The target was a DUF1492 domain-containing protein. Its site for the antibody Fv studied here was largely helical, with a short loop and a mixture of charged and aromatic side chains.

Target sequence: MTVKEFLNDVRRQHARVEACKERLKEIECEVISLKSPQLGDKIQSNSVKSLDEVICRLELKRAETSREFIRLMDMQDKAETLISCEKDHDRWSVLYRRYILNQKWEKIAAEINLDLRWIYRLHGQGLVDLENTPLKATIDM

Starting Fv: VH: EVKLEESGGGLVQPGGSMKLSCAASGFTFSNHNMDWVRQSPEKGLEWVAEILTKRYNYAIHYAESVKGRFTVSRDDSKSSVYLQMNSLRAEDTGIYYCSGPSLKYWGQGTLVTVSA VL: QVVLTQSPGIMSASPGEKVTITCSASSSVYVMYWFQQKPGTSPKLWIYSTNILASGVPARFRGSGSGTSYSLTISRMEAEDAATYYCQQAVTFPQTFGGGTKLEIK

Predicted complex (target, then binder):
């Protein structure tokens, strides 16, 4: 697995965790809606989901979200260790902001106060530097 | 309004020398890398050189086709970048643009013709 | 160096037609820039970061792609869109341009 592939996997895992959190929020809102006193007392409709069914989905989604978050933390720990090998401050800052802080390119350029085009150059140079480091072996574990 | 204005082009014989200038205004020149790009019917657009800012110790990078023959310099106090061209060849003929920041703005170009 | 190959080299389109210009890179880059040039003028930055329109570029333009394959699309051709379009990369030194695609109006 290349450094580039691994670091892209970190960003994909972050996006997956964010999607899980959003879905969890939707299910939590559904539970609150079904626990309404008016709903609990009076709703006997074929279109209304049972509270037990939604609570079961909520607990399953909580467990999934927890597992995905733990996986993300492990991947980010490995990514941070790998990125620490970068000795050039600007290349390090671009890599860290992109893969640990999950910043968009435009935000990275604004935060570092460099042209966006130069940010892309620094990123490419940084990936080459990390591909050549002995610590690359840690991403295979 | 950002303006870039090249000057110094003209006709020169093979082996000759020429210096191009580019005057910039409308942005903080000293904060931005600057590029030279040339254009010819045969090769289209070709990046020639870049000169970085004080943050990078004014480092200069050249295209392989011009390395050792061309020299870039900049004067931040005059908001200007320069291209000294030596040992000119017929294949160096083209319109020379200065460009920046990050190829966002281009001058109108100055024609360099290298012909016997 | 990364060679950028544009296709087609020359094409014509009628007003209202959808136009697609492609740019193929000899090795993977992750962003592409596009420039528009009309005769007698200098190139203008048209699309940056693959899919972001430069200021003043009409919404009918779209950039897309990843890796080695990129494209510029015009949803409905207008007469003022007739120009030469160049792709460009700066990820891998040295910076390189495509050979250009001349787009003409029928």
């Amino acid at each position: 697995m290349t450094v580039k592939e691994f670091l892209n996997d970190v960003r994909r895992q972050h996006a997956r965790v964010e999607a899980c959190k959003e879905r969890l929020k939707e299910i939590e809102c559904e539970v609150i809606s079904l626990k309404s006193p008016q709903l609990g007392d009076k709703i006997q409709s074929n279109s209304v989901k049972s509270l037990d069914e939604v609570i079961c989905r909520l607990e399953l989604k909580r467990a999934e979200t927890s597992r995905e978050f733990i996986r993300l933390m492990d991947m980010q720990d490995k990514a941070e260790t790998l990125i620490s090998c970068e000795k050039d401050h600007d290349r390090w800052s671009v890599l860290y902001r992109r893969y640990i802080l999950n910043q968009k390119w435009e935000k990275i350029a604004a935060e570092i106060n460099l042209d966006l085009r130069w940010i892309y150059r620094l990123h490419g140079q940084g990936l080459v530097d990390l591909e050549n480091t002995p610590l690359k072996a840690t991403i295979d574990m | 309004e950002v303006k870039l204005e090249e000057s110094g082009g003209g006709l020169v014989q093979p082996g000759g020398s020429m210096k191009l200038s580019c005057a910039a205004s409308g942005f903080t020149f000293s904060n931005h890398n600057m590029d030279w790009v040339r254009q010819s019917p045969e090769k289209g657009l070709e990046w020639v050189a870049e000169i970085l800012t004080k943050r990078y110790n004014y480092a200069i990078h050249y295209a392989e086709s011009v390395k050792g023959r061309f020299t870039v310099s900049r004067d931040d106090s005059k908001s200007s970048v320069y291209l000294q061209m030596n040992s000119l060849r017929a294949e160096d003929t083209g319109i020379y643009y200065c460009s920046g920041p990050s190829l966002k703005y281009w001058g109108q170009g100055t024609l360099v013709t290298v012909s016997a | 160096q990364v060679v950028l190959t544009q296709s087609p080299g020359i094409m014509s389109a009628s007003p209202g037609e959808k136009v697609t210009i492609t740019c193929s890179a000899s090795s993977s880059v992750y962003v592409m820039y596009w420039f528009q040039q009309k005769p007698g003028t200098s190139p203008k930055l048209w699309i940056y970061s693959t899919n972001i329109l430069a200021s003043g570029v009409p919404a009918r333009f779209r950039g897309s792609g990843s890796g080695t394959s990129y494209s510029l699309t015009i949803s409905r051709m207008e007469a003022e869109d007739a120009a030469t379009y160049y792709c460009q990369q700066a990820v891998t030194f040295p910076q390189t341009f495509g050979g250009g695609t001349k787009l003409e109006i029928k």

All structures and outcomes were model predictions, and experiments might show otherwise. Numbering runs sequentially along each chain. Antibody residues are marked heavy or light, and all others belong to the target.

The first mutant changed light Gln88 to Glu in CDR-L3, where the glutamine hydrogen-bonded to Arg117. Computed binding went up, and the mutant became the running best. The contact was now a salt bridge, probably a better match for arginine's positive charge, although neighbouring hydrogen bonds also shifted.

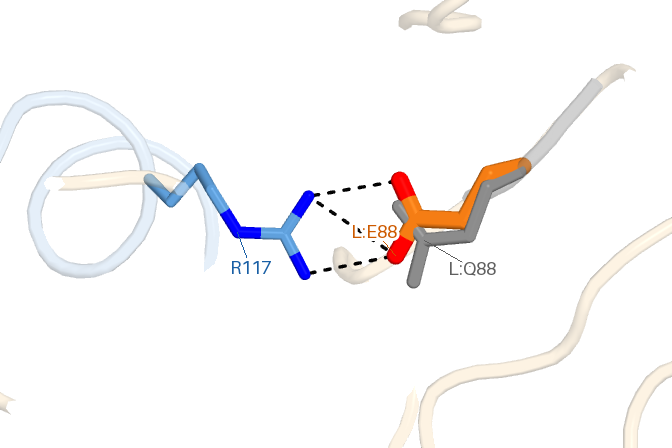
Light Gln88 to Glu beside Arg117, with the old side chain gray, the new one orange and the target blue. In every panel, a dashed line is a polar contact in that particular model; the text goes by what most predictions agree on, which may be fewer bonds.

Heavy Arg55, in CDR-H2, formed a salt bridge with Asp90, hydrogen-bonded to the Ile112 backbone and lay against Leu114. Changed to His, it ranked about the same and was not kept. Histidine hydrogen-bonded to Asp90, suggesting that a shorter polar partner could suffice.

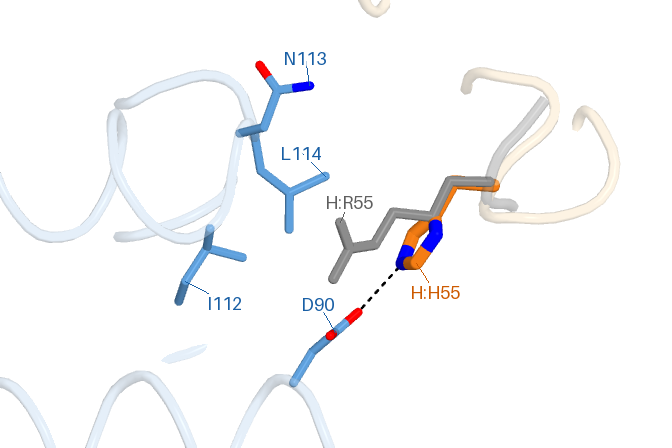
Heavy Arg55 to His, with Asp90, Ile112 and Leu114.

One mutant combined heavy Tyr56 to Lys with heavy Ser102 to Tyr. The tyrosine had hydrogen-bonded to Asp90 and Trp118 and rested on the latter, while the CDR-H3 serine had touched Arg117 and bonded to its backbone. The pair ranked far worse, and no reliable binding arrangement emerged. Lost aromatic packing or crowding at heavy 102 could have been responsible.

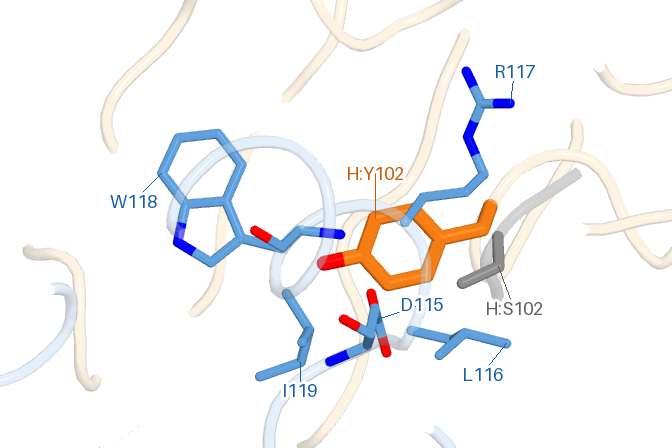
Heavy Ser102 to Tyr, overlaid on the earlier pose, near Asp115, Leu116 and Arg117.

Light Val91, which only grazed Arg121 and Gly124, was changed to Ile. Computed binding went down. Isoleucine reached Tyr120, but heavy His32 and Asn33 lost their hold on Asp115, perhaps because the added bulk shifted the antibody.

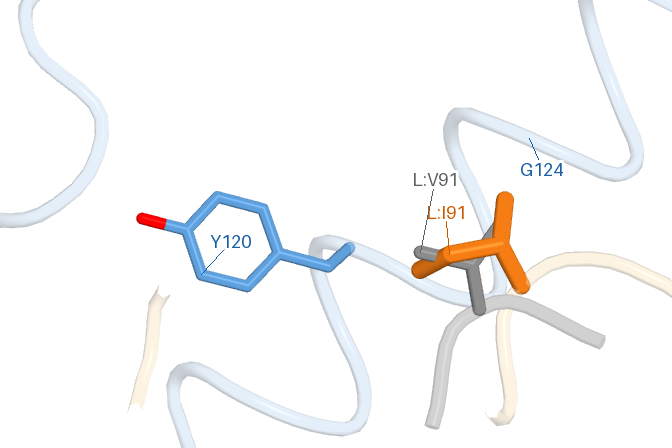
Light Val91 to Ile, with Tyr120 and Gly124.

In CDR-L2, light Ser49 sat against Tyr120 and hydrogen-bonded to it. An edit to Leu left computed binding essentially unchanged and was set aside. Leucine packed against Leu116 and Tyr120, possibly offsetting the lost hydrogen bond and a rearrangement around Asp115.

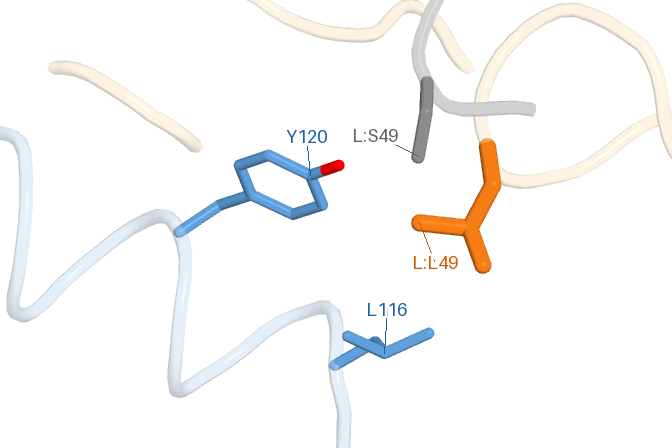
Light Ser49 to Leu, with Leu116 and Tyr120.

Light Glu88, the salt-bridge partner of Arg117, was next changed to Val. This mutant ranked worse. Valine made no lasting target contact, and Arg117 paired with heavy Asp35 and Glu50 instead. Those acids apparently could not replace a carboxylate at light 88.

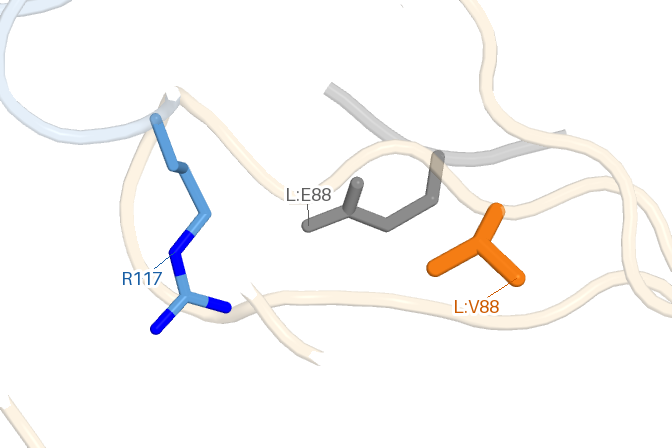
Light Glu88 to Val, with Arg117.

Heavy Asn31, in CDR-H1 and only brushing Asn113 and Asp115, was changed to Leu. The ranking held level, and asparagine stayed. Leucine found no stable contact, as might be expected at the edge of the interface.

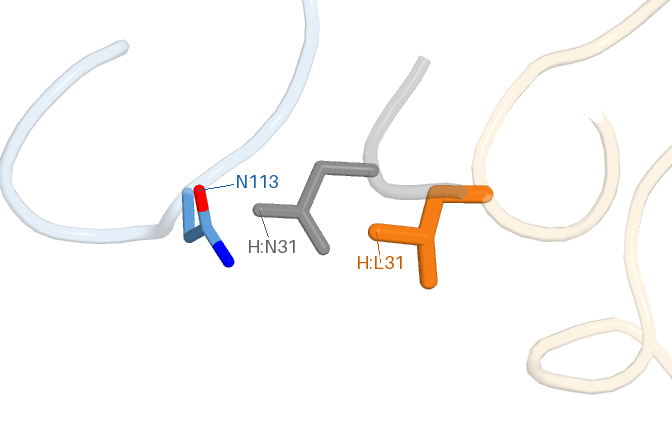
Heavy Asn31 to Leu, with Asn113.

Heavy His32 to Arg was tested together with light Ser49 to Phe. The original residues had touched and hydrogen-bonded to Asp115 and Tyr120, respectively. Computed binding fell sharply, and the complex could not be modelled with confidence. Either larger side chain might have crowded the interface, but their effects could not be separated.

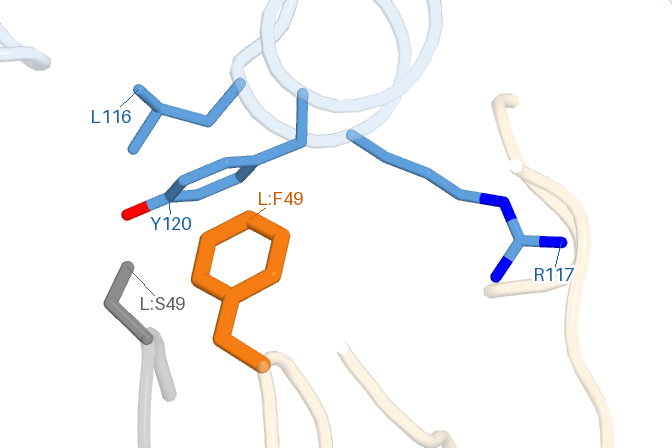
Light Ser49 to Phe, with Leu116, Arg117 and Tyr120.

The ring of light Tyr33, in CDR-L1, lay against Arg117 and Tyr120. With Asn in its place, the design ranked worse. Asparagine kept neither contact, probably being too short to fill the ring's space.

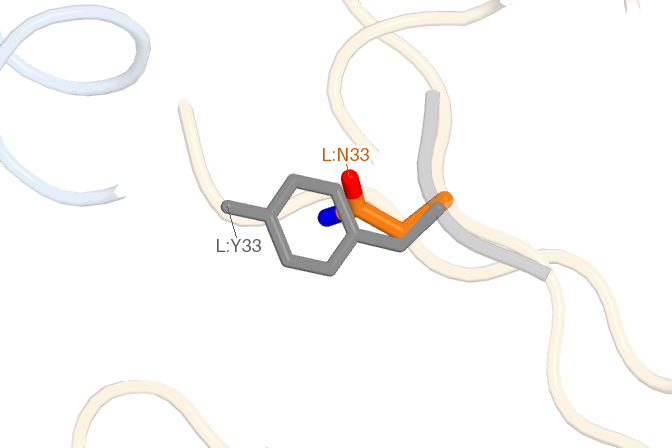
Light Tyr33 to Asn, with the old antibody overlaid on the new pose and no target residue near enough to draw.

Heavy Leu103, a CDR-H3 residue resting on Arg117, was changed to Met. Computed binding rose, making this the running best. Methionine also rested on Arg117, while heavy Ser102 lost its bond to that residue's backbone. The flexible chain may have fitted more snugly, but the contacts did not explain the gain.

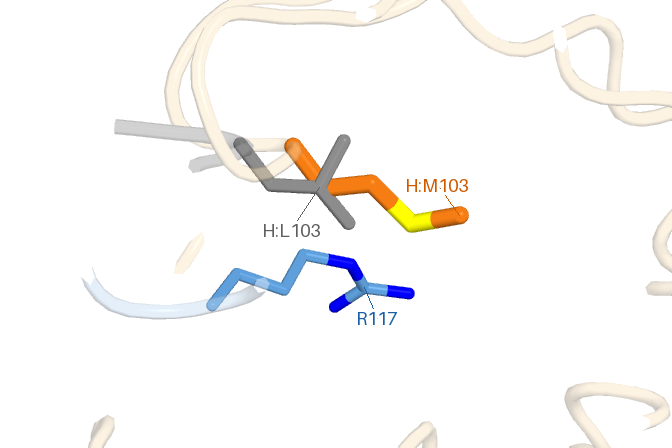
Heavy Leu103 to Met, with Arg117.

Heavy Tyr56 to Phe removed the hydroxyl from a residue that hydrogen-bonded to Asp90 and Trp118 and packed on the tryptophan. Computed binding dropped. The ring lay against Trp118 and Leu114, but those hydrogen bonds were gone, as was that between heavy His32 and Asp115. Packing alone seemed insufficient here.

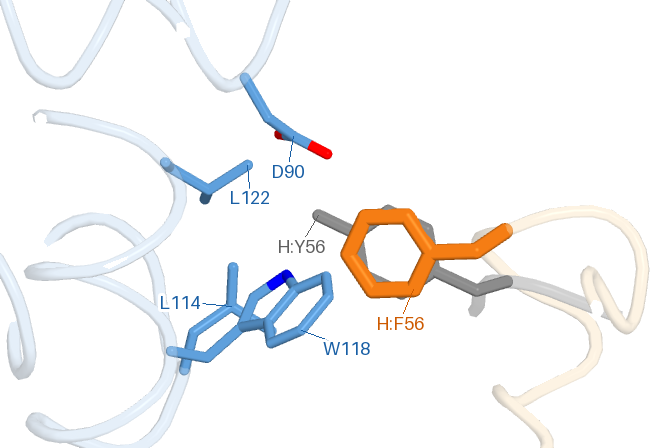
Heavy Tyr56 to Phe, with Asp90, Leu114 and Trp118.

Another mutant joined heavy Ser102 to Asp with light Tyr30 to Glu. In the running best, the serine touched Arg117, and the CDR-L1 tyrosine touched Lys4 and Leu127. The mutant ranked better, and both edits were carried forward. Light Glu30 formed a salt bridge with Lys4 and packed against Trp105 and His123. Heavy Asp102 nestled against Asp115, Leu116 and Arg117, hydrogen-bonding to the backbone of the latter two. These gains presumably outweighed any repulsion from Asp115, though neither edit was tested alone.

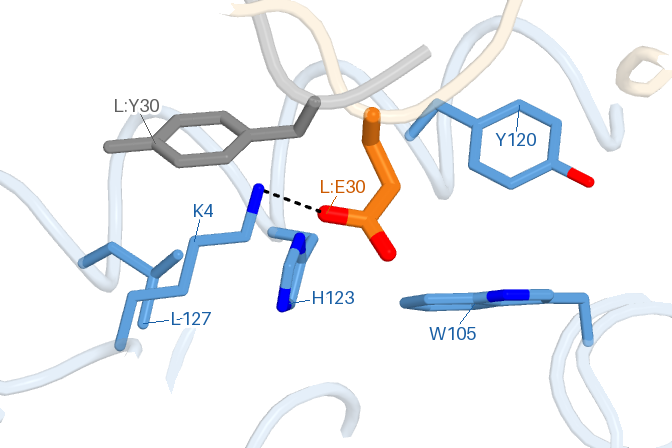
Light Tyr30 to Glu, with Lys4, Trp105, His123 and Leu127.

Light Glu30, paired with Lys4 and lying against Trp105 and His123, was then shortened to Asp. Computed binding hardly moved, so glutamate remained. Aspartate preserved the salt bridge and traded the packing for a hydrogen bond to His123, suggesting that either length of acid would serve.

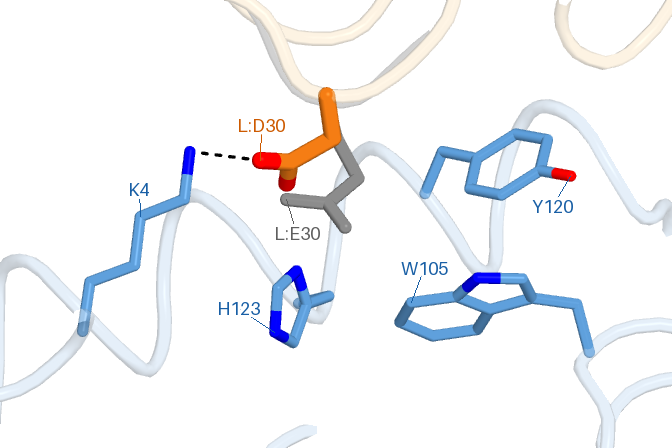
Light Glu30 to Asp, with Lys4, Trp105 and His123.

Light Ile52, in CDR-L2, made only glancing contact with Glu106. Its replacement by Ser ranked about the same and was not adopted. Serine was just as loosely engaged, so the position probably contributed little.

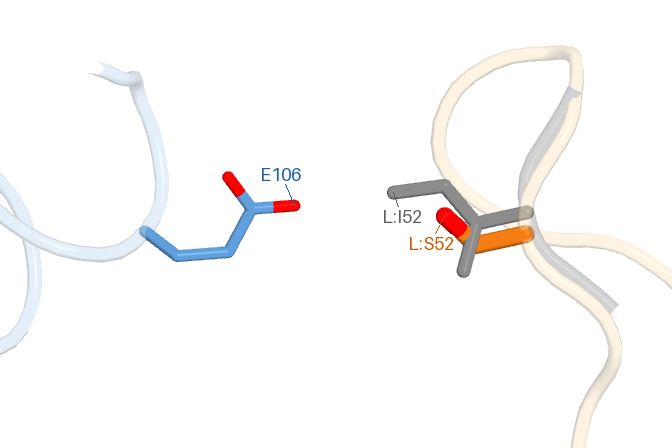
Light Ile52 to Ser, with Glu106.

Heavy Asp102 to Lys was combined with light Ile52 to His. The aspartate had touched Asp115 and bonded to the Leu116 and Arg117 backbone, whereas the isoleucine had skimmed Glu106. Computed binding went down steeply. Lysine touched only Asp115, histidine had no persistent contact, and heavy His32 and Asn33 let go of Asp115. Lysine cannot accept hydrogen bonds from backbone amides, making it the likelier cause, although it was not isolated.

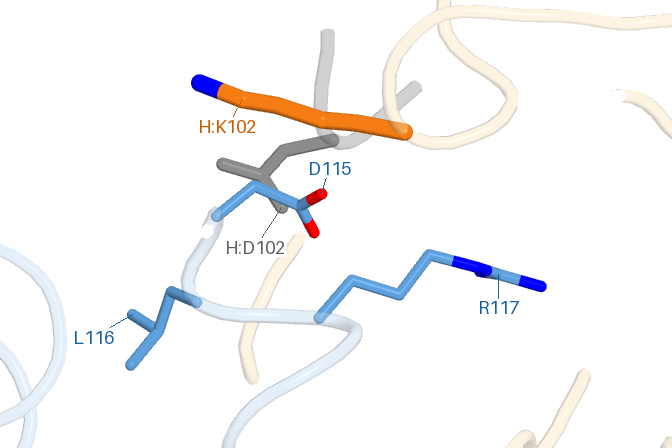
Heavy Asp102 to Lys, with Asp115, Leu116 and Arg117.

Heavy Arg55, still engaging Asp90, the Ile112 backbone and Leu114, was changed to Met. The result ranked worse. Methionine lost the polar contacts and scarcely reached Leu114. Since histidine had been tolerated earlier, the position seemed to need a polar partner for Asp90.

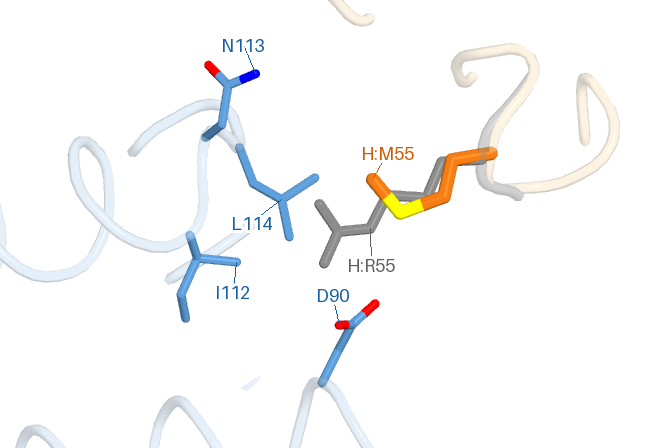
Heavy Arg55 to Met, with Asp90, Ile112 and Leu114.

The overall best carried light Gln88 to Glu, heavy Leu103 to Met, heavy Ser102 to Asp and light Tyr30 to Glu. It ranked far better than the start, with a confidently predicted interface.

Final Fv: VH: EVKLEESGGGLVQPGGSMKLSCAASGFTFSNHNMDWVRQSPEKGLEWVAEILTKRYNYAIHYAESVKGRFTVSRDDSKSSVYLQMNSLRAEDTGIYYCSGPDMKYWGQGTLVTVSA VL: QVVLTQSPGIMSASPGEKVTITCSASSSVEVMYWFQQKPGTSPKLWIYSTNILASGVPARFRGSGSGTSYSLTISRMEAEDAATYYCEQAVTFPQTFGGGTKLEIK

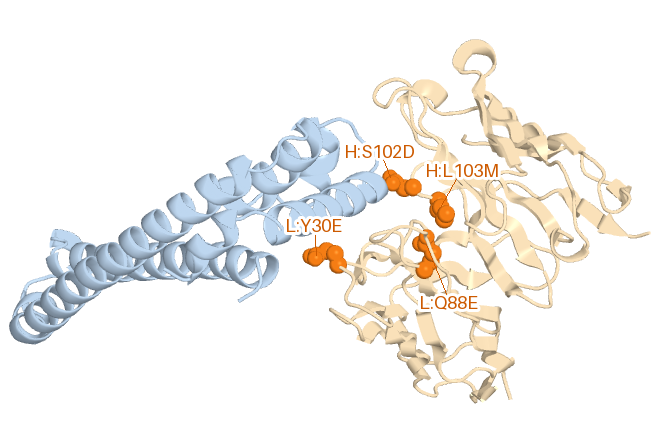
The final complex, with the target pale blue, the antibody pale orange and the changed side chains as orange spheres.

The predictions favored an interface built around Arg117, with an acid at light 88, an aromatic ring at light 33 and methionine at heavy 103. Asp90 was best met by a hydrogen-bond donor at heavy 55 and by tyrosine at heavy 56, which also engaged Trp118. Favored as a pair were an acid at light 30, facing Lys4, and aspartate at heavy 102, against the Leu116 and Arg117 backbone. Heavy His32 and Asn33 held Asp115, and heavy Glu50 paired with Arg121, though their separate contributions were untested.

Heavy 31 and light 52 appeared permissive, and light 49 accepted leucine. The predictions argued against stripping polar groups from the partners of Asp90 and Arg117, shrinking light Tyr33 or enlarging light Val91. Larger side chains at heavy 32 or 102 also called for caution, having appeared only in double mutants that ranked far worse.